# Fitting a minibinder to a DUF1330 helix and strand

A phenylalanine sits on a strand beside an alanine-rich helix, offering a partner both nonpolar packing and backbone hydrogen bonds. It belongs to our target, a bacterial DUF1330 domain-containing protein.

Target sequence: MTAHVSVQIRIKDRAKLKEYASQAPATVAAHGGRFIVRGNVTEVLSGNADLDVVAMIEFPDAETARRWYNSAEYQALIPIREQGADMVFALVEMP

Starting minibinder, 65 residues: MTFSEKFDRIAAKYPDARGILNENAKRNLYYGLGGDDNISDEDLEEAIRPFIKIYRRIMARKAAQ

This is the structural model for those sequences.
């Protein structure tokens, strides 16, 4: 059953985020993941949130999504990711 | 020249990486770059290089198994 990773992004340093963003899509593709949504937050309709970008990545299953996130290739990008943005990753599965 | 056309032209230079330089990679890269249809050839080739690198590493590992 396909699984999704939601990503909520608050930008801290655009140059560092660009360095991360130039490399992260390849790690996703290597594990069969694909971006299904990426958009700039233009308005928070309800709630108290400080978000700049929201993305949704689809993987073949949850085990694959976990393997991607924990892969050496992706984990190596986390230091520059943290310099560029605060990101919240949530694994989303259909019941 | 569209992003898709630029991507395809650059990808043609790396036939050994065809397994990853597909429509999914094109989509992932387009989204990752924020949807920039006016990206230069230089910048796009730089952005494609990580895909080639990770694919070659995966294929080398599979060949060793």
């Amino acid at each position: 059953m396909t699984a999704h990773v939601s990503v909520q992004i608050r930008i801290k340093d655009r140059a560092k985020l660009k360095e991360y963003a130039s490399q992260a899509p390849a790690t996703v593709a290597a594990h069969g993941g694909r971006f299904i949504v990426r958009g700039n937050v233009t308005e928070v309709l309800s709630g108290n949130a400080d978000l700049d970008v929201v993305a949704m990545i689809e993987f073949p299953d949850a085990e694959t999504a976990r393997r991607w996130y924990n892969s050496a290739e992706y984990q190596a990008l986390i230091p520059i990711r943290e310099q560029g943005a605060d990101m919240v990753f949530a694994l989303v599965e259909m019941p | 020249m569209t992003f898709s056309e630029k991507f395809d032209r650059i990808a043609a230079k790396y036939p050994d990486a065809r397994g990853i330089l597909n429509e999914n990679a094109k989509r992932n890269l387009y989204y990752g770059l924020g949807g920039d249809d006016n990206i230069s050839d230089e910048d796009l080739e730089e952005a494609i290089r990580p895909f080639i690198k990770i694919y070659r590493r995966i294929m080398a590992r599979k060949a060793a198994q």

All structures and outcomes here are computed rather than measured, with each mutation's effect inferred from the modelled interface. Each candidate is made from the best design so far, the incumbent, and compared with it.

## Helix 2 and the target strand

Binder N24 hydrogen-bonds to the backbone of target G33. Binder N28 bonds to the backbones of target G33 and F35 and rests against F35. Is predicted binding better after N24D/N28D, or not?

Prediction: Not. It's worse, and no reliable pose emerges. Aspartate lacks asparagine's side-chain hydrogen-bond donor, and the starting interface may have too little support elsewhere to lose both.

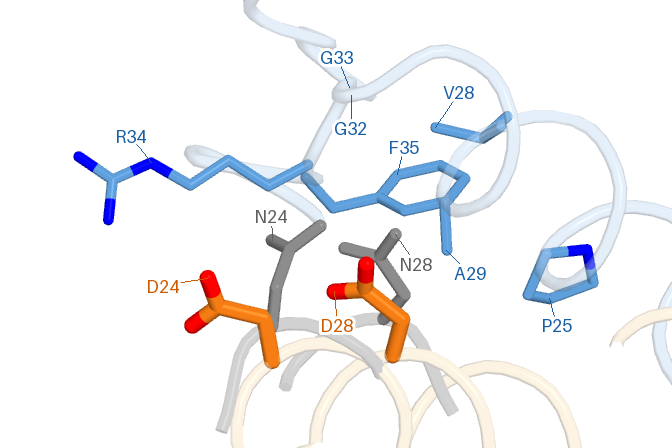
N24D/N28D near target G33, R34 and F35, with old side chains gray, new ones orange and target residues blue. Dashes in these pictures mark polar contacts in a single prediction; the text counts only contacts that most of the models share.

R9K/N28D pairs the same change at the strand with one at binder R9, which has no lasting target contact. What does it do to modelled affinity?

Prediction: Leaves it about unchanged, so the incumbent stays. Binder D28 still lies against target F35 but makes neither backbone bond. Neighbouring strand contacts also go, while binder I58 meets target E73, perhaps in compensation.

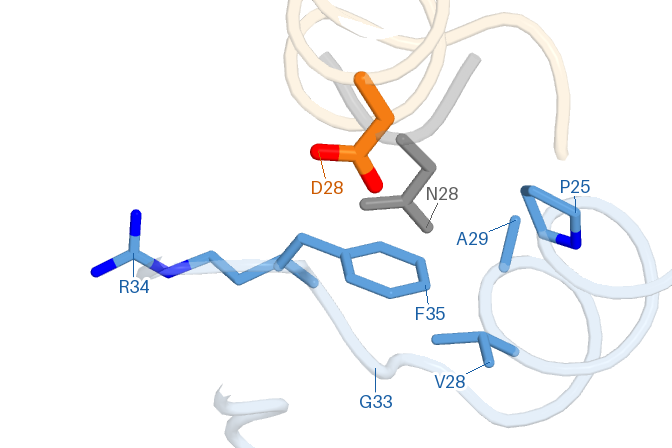
N28D beside target G33, R34 and F35.

Binder I20 touches target A30. Binder Y31 leans on target F35 and R38, and its backbone hydrogen-bonds to R38. Is I20R/Y31F expected to be deleterious to binding?

Prediction: Yes, deleterious. The binder's placement becomes uncertain. A charge beside a nonpolar alanine could be responsible, as could the missing tyrosine hydroxyl.

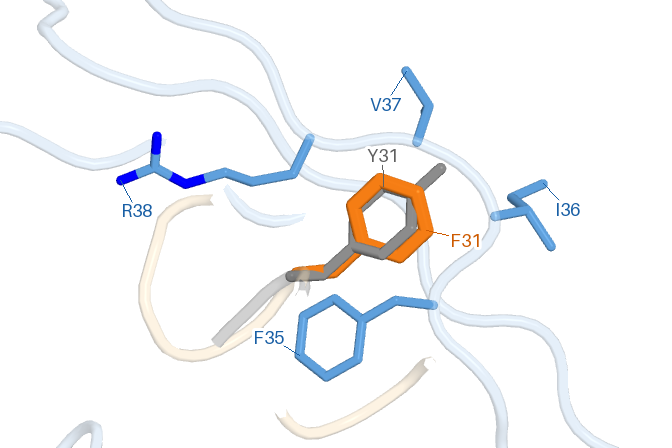
Y31F beside target F35 and R38.

## Nonpolar contacts and the nearby backbone

Y31K/F51L replaces that tyrosine along with binder F51, which covers target P25, A26 and A29. Is predicted binding better, or not?

Prediction: It's worse, with no dependable pose. Both rings are gone, and the lysine may be repelled by target R38.

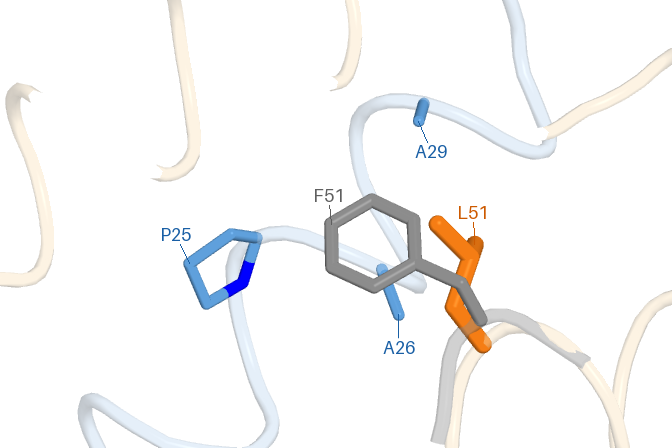
F51L, overlaid on the earlier pose, near target P25, A26 and A29.

Binder G19 lies in a loop without a steady partner, while binder N24 bonds to target G33. What does G19S/N24G do to computed affinity?

Prediction: Lowers it. The complex is no longer well defined. Glycine may loosen helix 2 as well as removing a side chain, and serine could alter the loop.

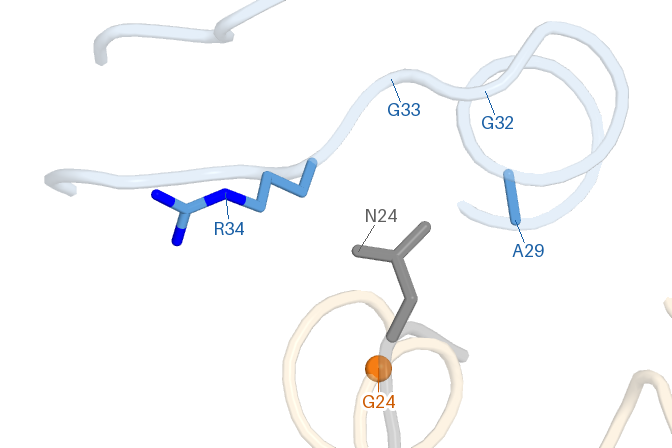
N24G near target G33 and R34.

I20L/F51I changes the binder residues touching target A30 and the target's P25, A26 and A29 patch. Is it deleterious to modelled binding?

Prediction: Yes, and the pose is unreliable. Both replacements are hydrophobic, which suggests that shape matters too at one or both positions.

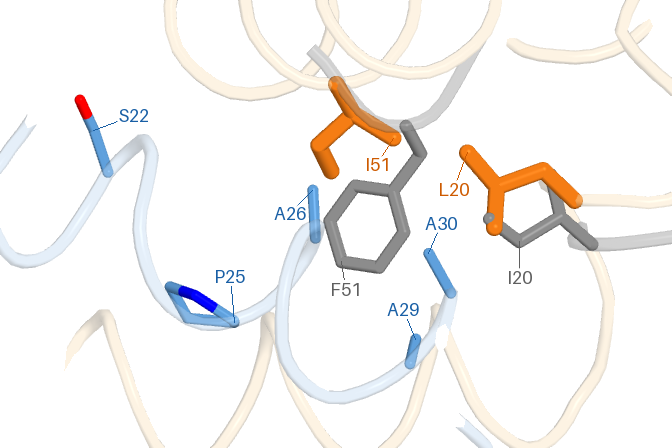
I20L/F51I near target P25, A26, A29 and A30.

Binder I54 sits against target A26, T27, A30 and E73, while binder N28 holds the strand. Is predicted binding better after N28D/I54T?

Prediction: No, worse, without a trustworthy placement. Since N28D is tolerated alongside R9K, suspicion falls on threonine, which is smaller and more polar than isoleucine.

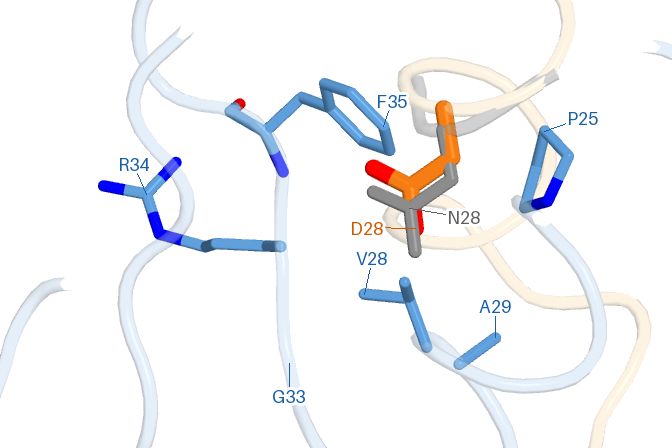
N28D, overlaid on the earlier pose, near target G33 and F35.

Y31F/F51M alters the binder rings lying on target F35 and R38 and on target P25, A26 and A29. What does it do to expected affinity?

Prediction: Lowers it, leaving no clear pose. Flexible methionine may cover the patch less well than a flat ring, though the lost hydroxyl could also matter.

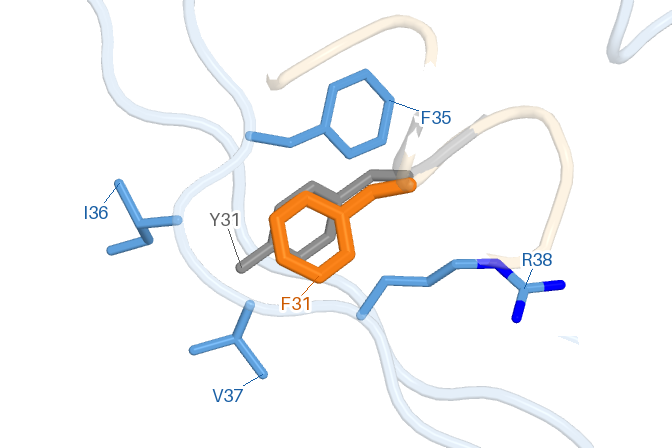
Y31F, overlaid on the earlier pose, beside target F35 and R38.

## Helix 3 along the target helix

Binder P50 touches target Q23, and binder N28 bonds to target G33 and F35. Is N28D/P50L deleterious to predicted binding?

Prediction: No; it is highly advantageous, and this candidate becomes the incumbent. Binder D28 keeps the packing and backbone bond at target F35, while L50 only grazes target S22 and Q23. Binder L29 gains target P25, binder Y55 gains target A29, and binder I54 trades target T27, A30 and E73 for Q23.

Leucine's own contacts hardly explain the gain. Removing proline, which lacks a backbone NH, may let helix 3 settle differently. The neutral R9K/N28D result points toward P50L, although it is not tested alone.

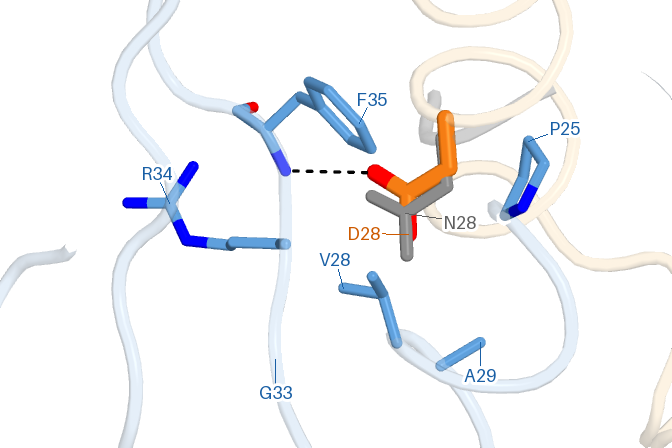
N28D near target P25, G33 and F35.

The backbone of binder G34 bonds to target R38, and binder I58 nestles against target T27, A30 and E73. Is modelled binding better after G34Y/I58D, or not?

Prediction: Not. It's far worse, with no credible pose. Aspartate probably sacrifices packing and repels target E73, while tyrosine may strain a turn that suits glycine.

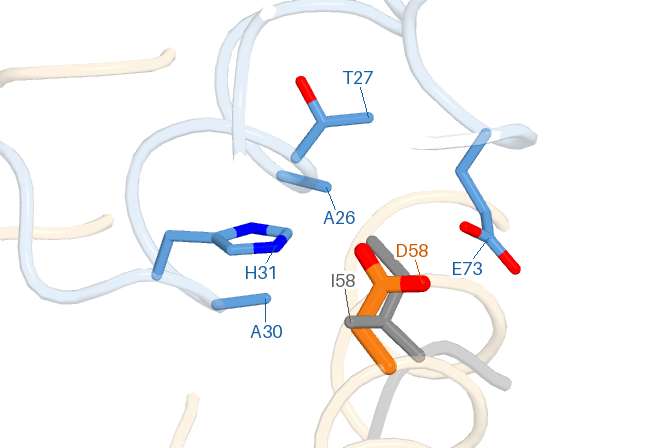
I58D near target T27, A30 and E73.

## Around the target's arginines

Binder N24 still bonds to target G33, whereas binder I52 has no stable target contact. What does N24D/I52L do to predicted affinity?

Prediction: Raises it, and both mutations carry forward. Binder D24 merely brushes target R34, and L52 makes no steady contact. Binder D28 exchanges its backbone bond for a salt bridge with target R38 and takes over target P25 from binder L29. Binder L33 reaches target K18.

Negative charge plausibly suits this arginine-bearing strand. The same two aspartates fare worse in the starting design, so their effect seems to depend on the surrounding sequence.

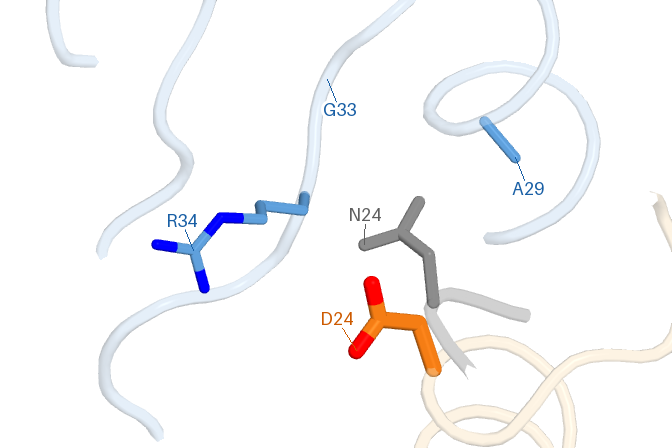
N24D near target G33 and R34.

Binder D28 now touches target P25, F35 and R38, and binder L50 meets target Q23. Is the reversion D28N/L50P deleterious to computed binding?

Prediction: Yes, severely, and the placement becomes doubtful. Asparagine cannot form the salt bridge, and proline may disturb helix 3.

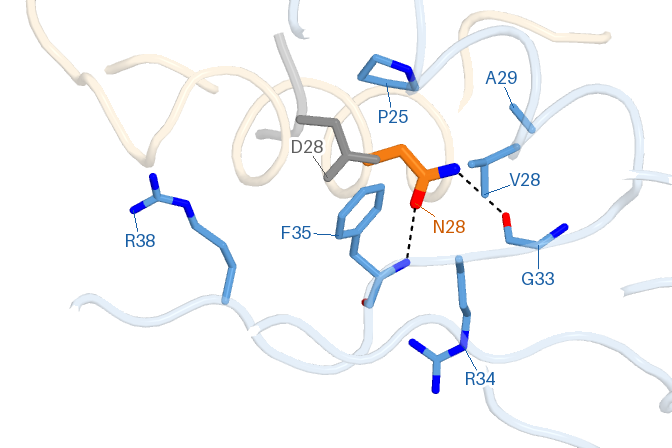
D28N near target P25, F35 and R38.

Binder R27 bonds to the backbone of target F35, and binder L33 rests on target K18 and S22. Is predicted binding better after R27Q/L33P?

Prediction: No, much worse. Binder Q27 preserves the bond, but P33 only skims target A21 and P25, and binder D28 loses its salt bridge. Proline may distort the end of helix 2, though glutamine cannot be cleared.

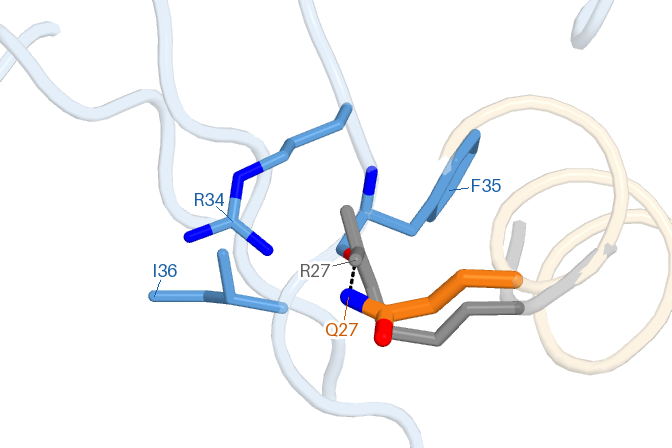
R27Q near target R34, F35 and I36, with the old binder overlaid on the new pose.

## Across the helix and strand

L33Q/I58Y changes that same leucine and binder I58, now against target T27, A30, H31 and E73. What does it do to modelled affinity?

Prediction: Lowers it sharply, with no settled pose. Glutamine may be too polar for its patch, or tyrosine too bulky for the isoleucine's niche.

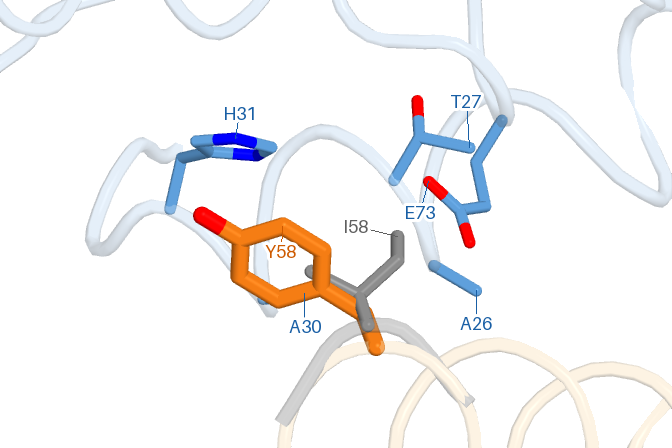
I58Y near target T27, A30, H31 and E73.

Binder K26 has no persistent target partner, while binder Y55 covers target A29 and A30. Is K26R/Y55A deleterious to expected binding?

Prediction: Yes, strongly, and the pose is uncertain. K26R conserves charge, so the likelier cause is losing the ring over the target's small alanines.

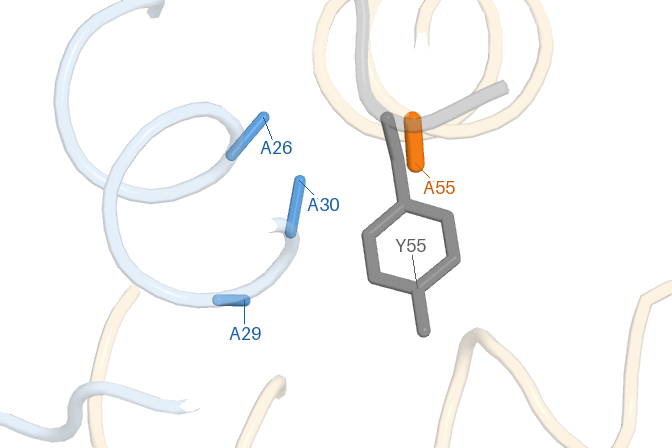
Y55A near target A26, A29 and A30.

Binder D24 lightly touches target R34, and binder D28 contacts target P25 and F35 while pairing with R38. Is predicted binding better after D24P/D28N, or not?

Prediction: Not. It's worse. Binder N28 recovers backbone bonds to target G33 and F35, but the salt bridge goes, P24 has no steady contact, and binder L33 leaves target K18 and S22. The recovered bonds apparently cannot offset these losses or the possible strain of proline in helix 2.

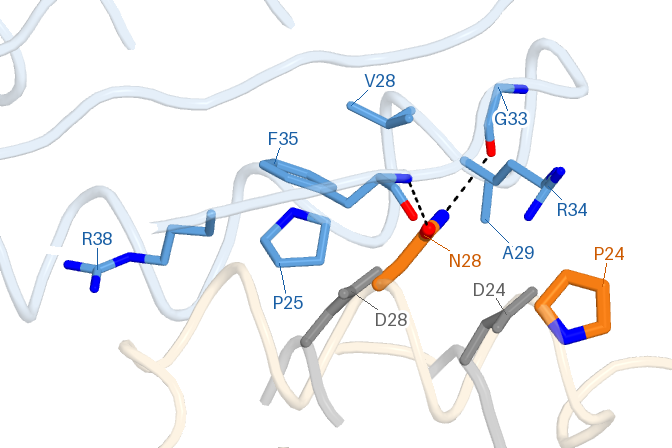
D24P/D28N near target G33, R34, F35 and R38.

## The whole interface

The best design carries N24D/N28D/P50L/I52L. It is predicted to bind far better than the start, with a confidently modelled interface.

Final sequence: MTFSEKFDRIAAKYPDARGILNEDAKRDLYYGLGGDDNISDEDLEEAIRLFLKIYRRIMARKAAQ

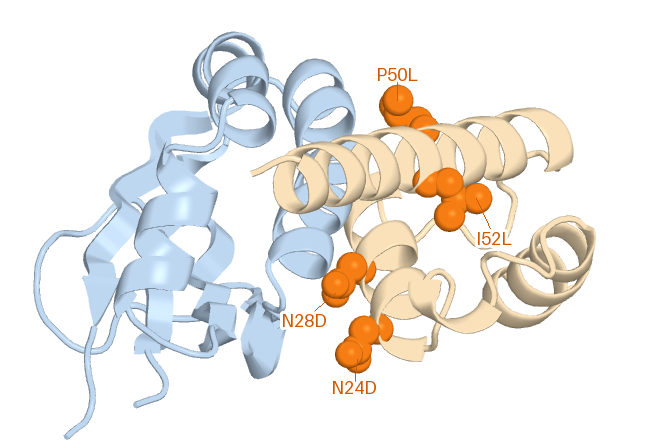
The final complex, with the target pale blue, the binder pale orange and the mutated side chains as orange spheres.

Along the target strand, the predictions favor binder D28 against target F35 and paired with R38, flanked by a backbone hydrogen bond from binder R27 and packing from binder Y31. Aspartate at binder position 24 is accepted in this setting.

Along the target helix, they favor well-fitted nonpolar side chains on the binder: leucine at 33, rings at 51 and 55 over the target's proline and alanines, and isoleucines at 54 and 58. At the edge, binder M59 and K62 engage target A30, and binder R61 pairs with target E73.

They favor leucine over proline at binder position 50, and disfavor candidates that put proline in the contacting helices, remove the rings or make the packing positions polar. Because every candidate changes two residues, these preferences are best treated as a combination.